# Design review: a nanobody against ribosomal protein uS10

The target is small ribosomal subunit protein uS10 from Cryptophyceae; the sequence used may be one domain of it.

Target sequence: MLGKERSSDEKKKEHIRIILASRKIRSLEKICKDIIYKGKIKNIKVKGPVKVPTKILKITTRKSPCGEGTNTWDMFEIRIHKRILDLFSSKNNAKQITSIKIEPGVDIQVSTIEKKTKKKSSESN

Starting nanobody: QVQLVESGGGLVQAGGSLRLSCAASGFTISSSFIAWYRQAPGKEREWVAAIIIRFDVEKYADSVKGRFTISRDNAKNTVYLQMNSLKPEDTAVYYCYVKKKSSYWGQGTQVTVSA

Predicted complex (target, then binder):
Amino acid sequence: MLGKERSSDEKKKEHIRIILASRKIRSLEKICKDIIYKGKIKNIKVKGPVKVPTKILKITTRKSPCGEGTNTWDMFEIRIHKRILDLFSSKNNAKQITSIKIEPGVDIQVSTIEKKTKKKSSESN
Amino acid sequence: QVQLVESGGGLVQAGGSLRLSCAASGFTISSSFIAWYRQAPGKEREWVAAIIIRFDVEKYADSVKGRFTISRDNAKNTVYLQMNSLKPEDTAVYYCYVKKKSSYWGQGTQVTVSA
């Protein structure tokens, strides 16, 4: 009996998700273009960028020290733009592609999306 | 357990400078929204400055813009408030604040600016 599973270097392609977030749209788009370009050079399937709805961080301060009759609030908003890129490659290739100069203020998160494998029942009844 | 410990307060002459520290434990500041608030006697607590380290965002109340600078040292897990050109109206207890799932406050540090 084979006691060893083939320890394959293979071509195990993982679904790697890159989440880029910044308040600087130009920086965000530049990094997206760079990642897509590097993916093309390495012949890696890249999906995206997907624009995620802008997240608004609100900080509310009371600005009226003299009691005016209304509740006047100074609100400032920080708009966080997000882009999602999906790579279908090995972790090594994804690391190389994301090994770029990131401007300050751009957050990059790289995660592996695990396939949720449910046993399919072809006989649901 | 989330904890915030402020330090660096004291008595200073108008025009002087002071640097407050907020040492954090129980979480990593690099992924957090962190702010400074202050409360003068008889007044409501008011926002002073905020930092969102992930996005390199620093925001300041109009009353302190150009005089105060928020900064951080991720290795020491500490946020700073550099206060320059201090005025008597800056006299207050200064609180460090973090928003995670819940809101957490430090105990505060007294800053007193004499004329």

Structures and outcomes alike are computed here; no laboratory binding measurement stands behind any of them. Residues are numbered sequentially along each chain.

## Phe55 to Leu

The first template is the starting nanobody. The mutation replaces Phe55, in CDR2, with leucine. The model of the template does not place the binder reliably, so no contacts can be assigned to Phe55.

Binding to the target after Phe55 to Leu is predicted to be reduced, and the template stays as it was. The mutant has no reliable placement either, so contacts cannot explain the result. Leucine keeps the greasy character but loses the aromatic ring, which may be what this position misses.

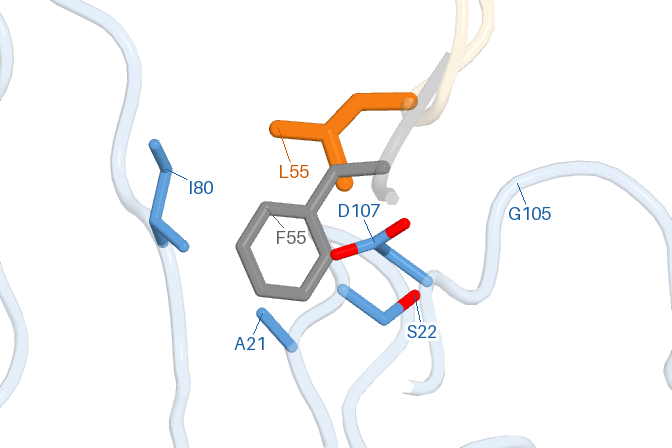
Close-up of Phe55 to Leu in the binder, with the old side chain in gray, the new one in orange and target residues, including Ala21, Ile80 and Asp107, in blue. Each close-up shows one of several predicted models, with close polar atoms joined by dashes; only those that persist from model to model count as bonds in the text.

## Ile52 to Glu

This mutant changes Ile52, also in CDR2, to glutamate. A greasy side chain gives way to a negatively charged one. The contacts of Ile52 are still unknown in this template.

The prediction for Ile52 to Glu is worsened affinity for the target, and the template is kept. No dependable contacts appear for Glu52. A plausible reading is that a charge is poorly suited to a spot where a greasy side chain was tolerated.

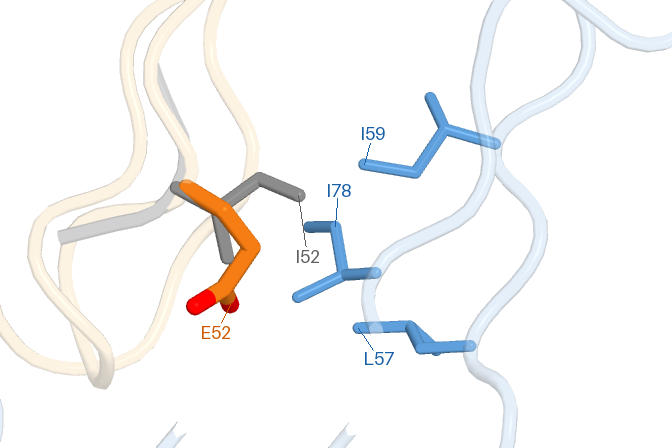
Close-up of Ile52 to Glu, with the old binder laid onto the new pose and the target's Leu57, Ile59 and Ile78 drawn.

## Arg54 to His with Asp56 to Gln

Two CDR2 mutations come together: Arg54 becomes histidine and Asp56 becomes glutamine. The first weakens or removes a positive charge, and the second removes a negative one. Neither old residue has an assignable contact yet.

The pair is a predicted loss for binding, so the template does not change. The new side chains cannot be placed with confidence. Loss of charge may matter, but this mutant cannot say at which of the two positions.

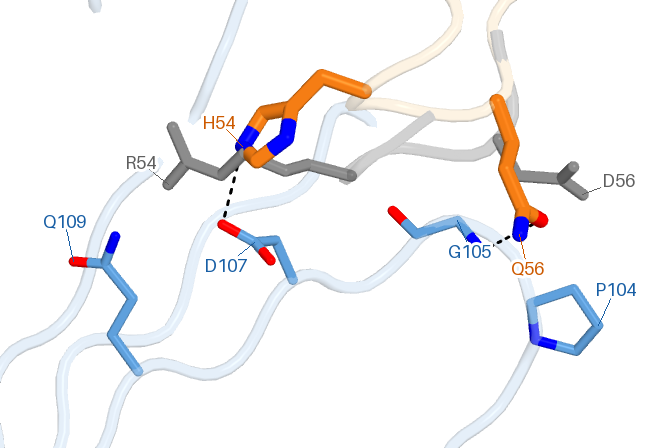
Close-up of Arg54 to His and Asp56 to Gln, with the target's Pro104, Gly105, Asp107 and Gln109 drawn.

## Arg54 to Gln

Here Arg54 changes alone, to glutamine, while Asp56 stays. Glutamine is polar but uncharged. The template still offers no trustworthy contacts for Arg54.

Predicted binding after Arg54 to Gln is worse than that of the template, which remains in place. The pose is again unresolved. Since this is a single mutation, the predicted cost belongs to position 54, and the lost positive charge is the likeliest reason.

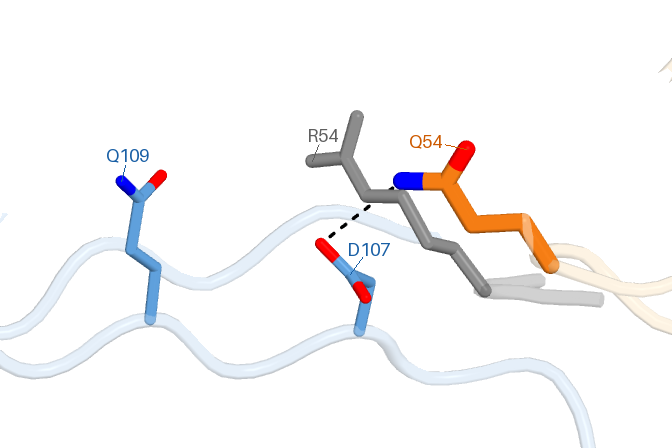
Close-up of Arg54 to Gln, with the target's Asp107 and Gln109 drawn.

## Phe55 to Leu with Asp56 to Ser

This mutant brings back leucine at position 55 and adds serine in place of Asp56. The neighboring CDR2 positions thus lose an aromatic ring and a negative charge together. Neither old residue has a known partner in this template.

The double mutation is expected to lower affinity for the target, and the template is retained. There are no reliable contacts to interpret. Phe55 to Leu was already predicted to hurt on its own, so the share of Asp56 to Ser stays open.

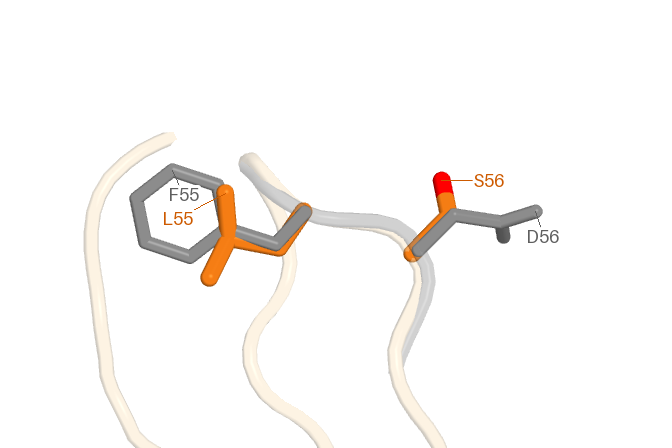
Close-up of Phe55 to Leu and Asp56 to Ser, with the old binder laid onto the new pose and no target residue close enough to be drawn.

## Phe55 to Leu with Lys59 to Arg

Leucine at position 55 is now paired with arginine at position 59, near the end of CDR2. Lys59 to Arg keeps the positive charge on a larger side chain. The old contacts of both residues remain undetermined.

It seems that this mutant binds the target less strongly than the template, as far as the prediction goes, and the template carries on unchanged. The contacts offer no explanation. Whatever arginine contributes, it does not visibly make up for the leucine.

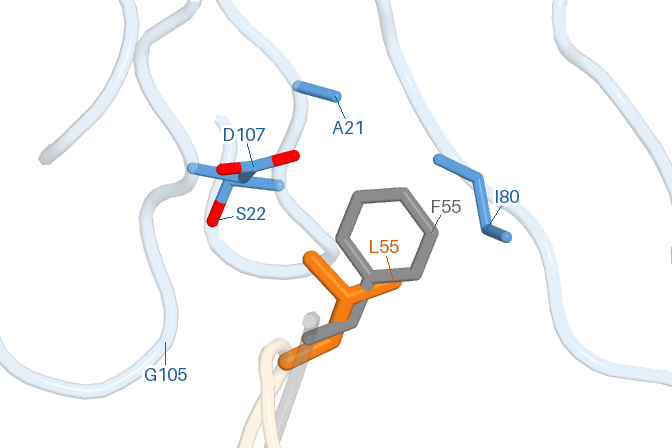
Close-up of the Phe55 to Leu mutation in this pair, with the target's Ala21, Ser22, Ile80, Gly105 and Asp107 drawn.

## Phe33 to Tyr with Lys59 to Arg

Arginine at position 59 returns, this time with a CDR1 mutation, Phe33 to Tyr. Tyrosine keeps the ring of phenylalanine and adds a polar hydroxyl. The template gives no dependable contacts for Phe33 or Lys59.

Binding to the target is predicted to be about unchanged, so the template is not replaced. The mutant does have readable contacts: Tyr33 rests against the target's Ile59, and Arg59 against its Phe76. Arg59 also sits near the target's Arg23, a like charge that might offset some of the benefit of the new contact.

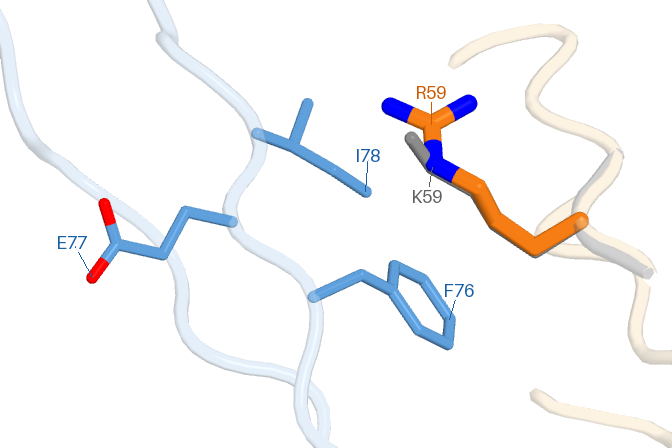
Close-up of the Lys59 to Arg mutation in this pair, with the old binder laid onto the new pose and the target's Phe76, Glu77 and Ile78 drawn.

## Val57 to Trp with Ser103 to Glu

This mutant joins two loops. In CDR2, Val57 becomes tryptophan, a much larger aromatic side chain; in CDR3, Ser103 becomes glutamate, which adds a negative charge. Neither old residue has an assignable contact.

The prediction is a large improvement in affinity, and this mutant becomes the new template. Trp57 now covers the target's Arg23, Phe76 and Ile78, while the side chain of Glu103 hydrogen-bonds to the backbone of the target's Arg62. The broad aromatic surface probably suits the greasy Phe76 and Ile78, but this pair alone cannot divide the credit.

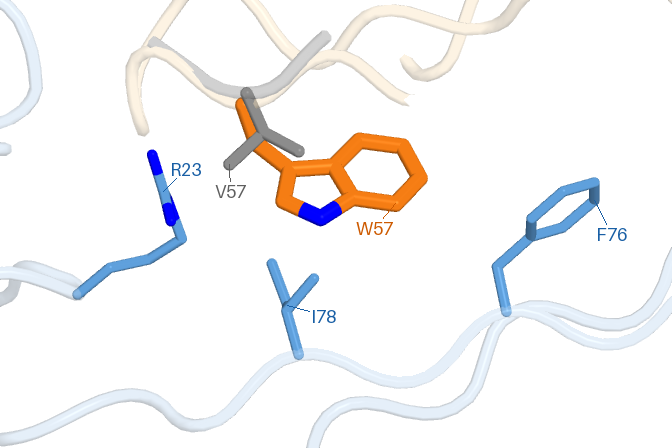
Close-up of the Val57 to Trp mutation in this pair, with the old binder laid onto the new pose and the target's Arg23, Phe76 and Ile78 drawn.

## Phe55 to Trp

With the interface now readable, Phe55 is seen against the target's Ala21, Arg23 and Ile80, and its backbone hydrogen-bonds to Arg23. The mutation enlarges this CDR2 side chain to tryptophan.

Phe55 to Trp is a predicted gain for binding, and the mutant is the next template. Trp55 keeps the earlier contacts, including the backbone hydrogen bond, and adds the target's Ser22 and Asp107. Nearby, the binder's Ile52 now meets the target's Ile78, and Asp56 meets Lys24. The larger aromatic surface is a likely reason for the improvement.

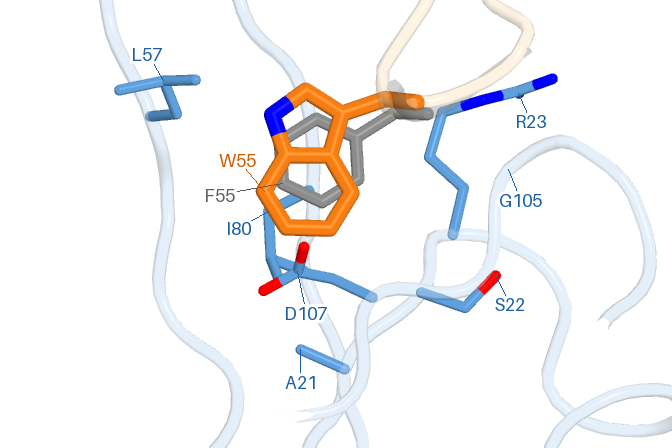
Close-up of Phe55 to Trp, with the target's Ala21, Ser22, Arg23, Ile80 and Asp107 among the residues drawn.

## Asp56 to Phe with Lys59 to Thr

In this template Asp56 forms a salt bridge with the target's Lys24, lies against Lys24 and Pro104, and hydrogen-bonds to Arg23 through its backbone. Lys59 only grazes the target's Phe76. The mutant puts phenylalanine at 56 and threonine at 59.

Predicted binding is far worse than that of the template, which stays. Phe56 keeps the backbone hydrogen bond and touches the target's Pro104 and Gly105, but the salt bridge is gone. Thr59 rests on Phe76. Contact with the target's Ile78 passes from the binder's Ile52 to its Trp55. Losing the charge pairing is a reasonable suspect, though the two mutations are not separated here.

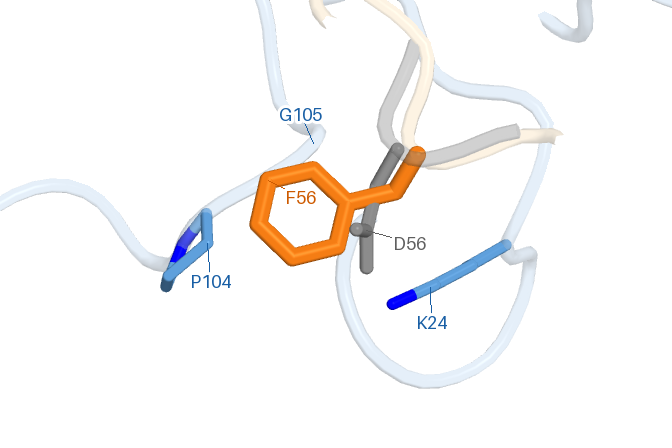
Close-up of the Asp56 to Phe mutation in this pair, with the target's Lys24, Pro104 and Gly105 drawn.

## Trp57 to Tyr

Trp57 covers the target's Arg23, Phe76 and Ile78. This single CDR2 mutation substitutes tyrosine, which is still aromatic but smaller and carries a hydroxyl.

Trp57 to Tyr is expected to lower affinity for the target, so tryptophan is kept in the template. Tyr57 touches the same three target residues, so the list of contacts does not account for the drop. A smaller aromatic surface is one possible reason.

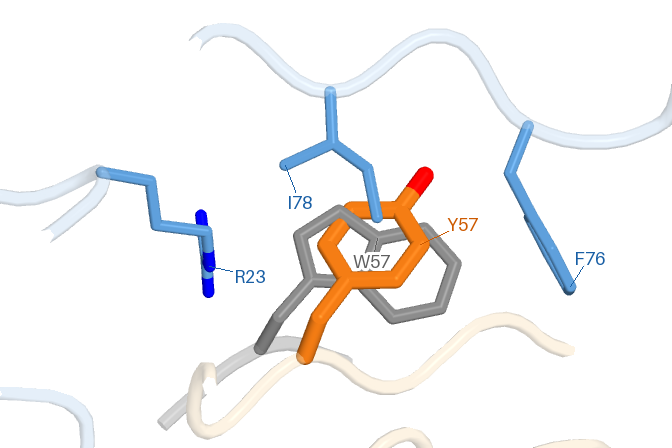
Close-up of Trp57 to Tyr, with the target's Arg23, Phe76 and Ile78 drawn.

## Trp55 to Asp with Tyr97 to Glu

Trp55 lies against the target's Ala21, Ser22, Arg23, Ile80 and Asp107, with a backbone hydrogen bond to Arg23. Tyr97, in CDR3, rests on the target's Thr61. The mutant replaces both aromatic side chains with acidic ones: aspartate at 55 and glutamate at 97.

It seems that this mutant binds the target much less strongly than the template, according to the prediction, and the template is unchanged. The binder can no longer be placed dependably, so neither new residue has assignable contacts. Swapping two aromatic rings for negative charges is a likely cause, without showing which swap costs more.

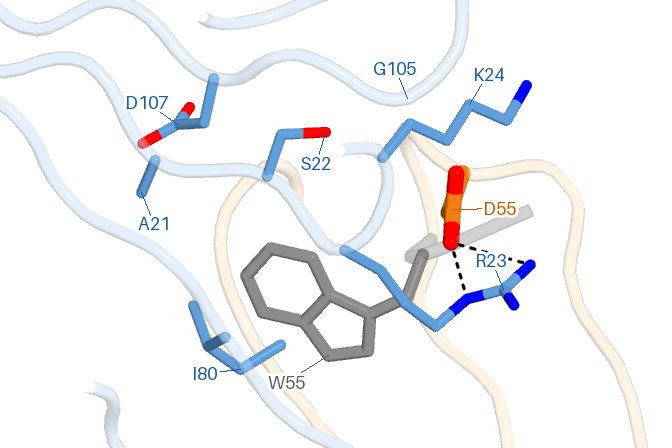
Close-up of the Trp55 to Asp mutation in this pair, with the target's Ala21, Arg23, Ile80 and Asp107 among the residues drawn.

## Asp56 to Tyr

Asp56 is changed alone this time, to tyrosine. In the template it holds the salt bridge with the target's Lys24, touches Lys24 and Pro104, and makes the backbone hydrogen bond to Arg23.

Binding to the target after Asp56 to Tyr is predicted to be reduced, and aspartate stays in the template. Tyr56 retains the backbone hydrogen bond and reaches the target's Pro104 and Gly105, but has no salt bridge. The added aromatic contact apparently does not repay the lost charge pairing.

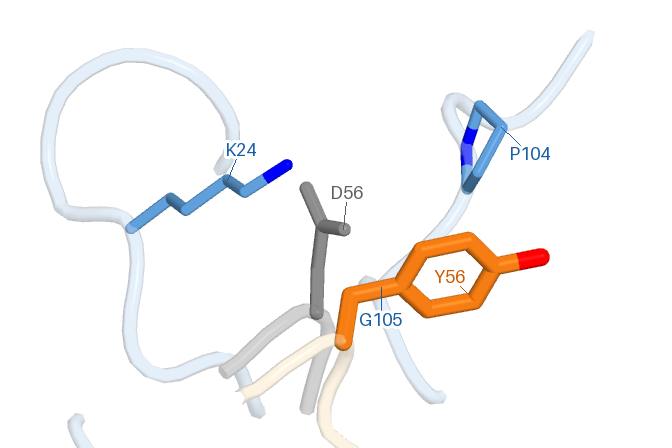
Close-up of Asp56 to Tyr, with the target's Lys24, Pro104 and Gly105 drawn.

## Asp56 to Arg

The same aspartate, with the same contacts, now becomes arginine. This reverses the charge facing the target's Lys24.

Asp56 to Arg is predicted to worsen affinity for the target, and the template again keeps Asp56. Arg56 preserves the backbone hydrogen bond to Arg23 and touches Pro104 and Gly105, much as tyrosine does. The salt bridge is lost, and a positive side chain is probably unwelcome near the target's Lys24.

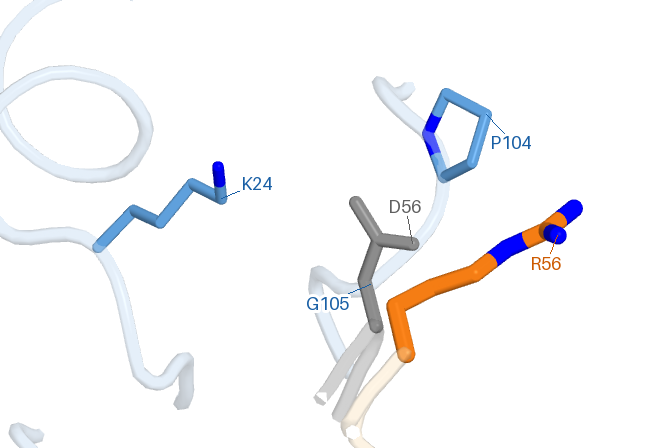
Close-up of Asp56 to Arg, with the target's Lys24, Pro104 and Gly105 drawn.

## Ile52 to Tyr with Glu103 to Asp

Ile52 touches the target's Ile78, and the side chain of Glu103 hydrogen-bonds to the backbone of Arg62. The mutant places tyrosine at 52 in CDR2 and shortens the acidic side chain at 103 in CDR3 to aspartate.

The pair is a predicted gain for binding, and this mutant becomes the template. Tyr52 spans the target's Leu57, Ile59 and Ile78. Asp103 has only marginal contact with Thr60, Thr61 and Arg62. Elsewhere, the binder's Lys99 gains contact with the target's Ile59, while Phe33 loses Thr61. The wider greasy contact of Tyr52 is the more visible candidate for the gain, but the mutations are not tested apart.

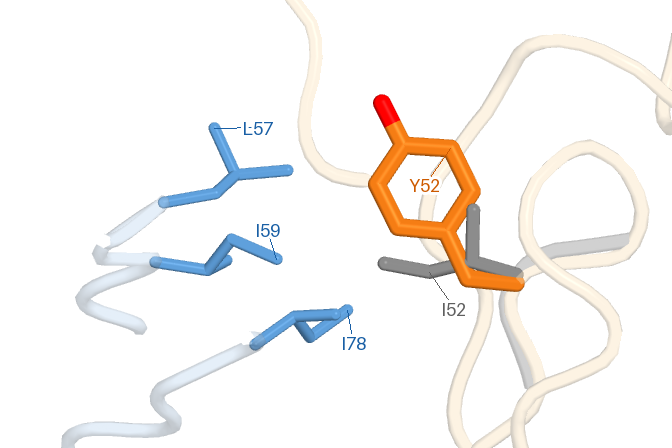
Close-up of the Ile52 to Tyr mutation in this pair, with the target's Leu57, Ile59 and Ile78 drawn.

## Trp57 to Val

This single mutation puts valine, the starting residue, back at position 57. Trp57 covers the target's Arg23, Phe76 and Ile78 in the template.

Predicted binding after Trp57 to Val is far worse than that of the template, so Trp57 stays. Val57 still touches Arg23 and Ile78 but no longer Phe76. The small side chain probably leaves too little surface against this patch. In this context, the result isolates a large predicted benefit for tryptophan at 57.

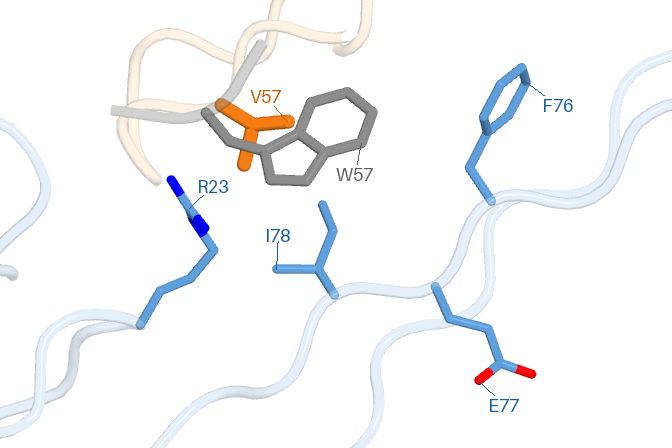
Close-up of Trp57 to Val, with the target's Arg23, Phe76, Glu77 and Ile78 drawn.

## Tyr52 to Asp with Asp103 to Arg

Tyr52 lies across the target's Leu57, Ile59 and Ile78, and Asp103 makes slight contact with Thr60, Thr61 and Arg62. The mutant changes Tyr52 to aspartate and Asp103 to arginine.

The two mutations together are expected to lower affinity for the target, and the template is not replaced. Asp52 keeps only Ile78, Arg103 lies at the edge of Thr60 and Arg62, and the binder's Lys99 loses Ile59. A small charged residue likely suits the greasy patch less well than tyrosine, though the change at 103 may contribute.

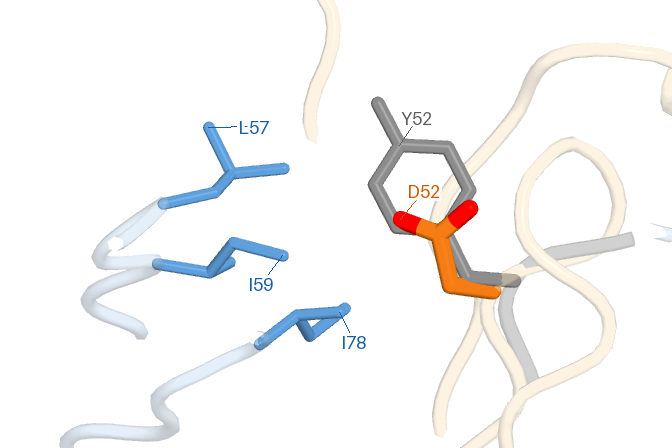
Close-up of the Tyr52 to Asp mutation in this pair, with the target's Leu57, Ile59 and Ile78 drawn.

## The final design

The best design overall is the mutant that introduced Tyr52 and Asp103, built on Trp55 and Trp57. Its binding is predicted to be far better than that of the starting nanobody, and its modelled interface is well defined.

Final nanobody: QVQLVESGGGLVQAGGSLRLSCAASGFTISSSFIAWYRQAPGKEREWVAAIYIRWDWEKYADSVKGRFTISRDNAKNTVYLQMNSLKPEDTAVYYCYVKKKSDYWGQGTQVTVSA

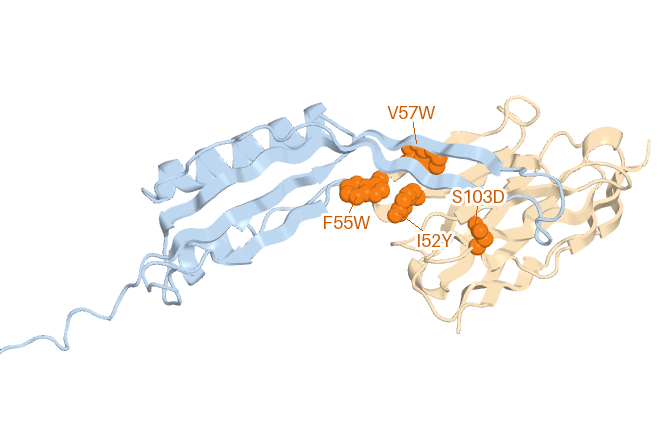
The whole final complex, with the target in pale blue, the binder in pale orange, and the side chains that differ from the start as orange spheres.

## What this target wants from a binder

The predictions favor a CDR2 that sets large aromatic side chains on the target's strands and keeps charges for specific partners. Position 57 is the clearest case: tryptophan against Arg23, Phe76 and Ile78 is preferred to tyrosine, and strongly to valine. Position 55 also favors tryptophan, over phenylalanine, with leucine predicted to be weaker than phenylalanine. Aspartate there did badly, but only alongside a change at 97.

Position 52 appears to want a broad, largely greasy side chain over Leu57, Ile59 and Ile78. Tyrosine fits that description, though its gain came with a change at 103. Acidic residues at 52 are best avoided.

Charge matters at two neighboring positions. Asp56 should stay, since its salt bridge with the target's Lys24 is lost with phenylalanine, tyrosine or arginine, and every replacement tried was predicted to be worse, alone or in a pair. Arg54 should stay positive: glutamine alone was predicted to hurt, and the final model pairs Arg54 with the target's Asp107.

Other positions are less settled. At 103 an acidic residue appears in each improved design that changed it, but never on its own. Tyr97 on Thr61, and Lys99 on Ile59 and the backbone of Thr60, support the CDR3 side and are sensible to keep. So are the framework residues Tyr37, which hydrogen-bonds to Thr61 and Asp74, and Trp47, which lies on Phe76; neither was varied. Position 59 looks tolerant of arginine, while threonine there remains unresolved.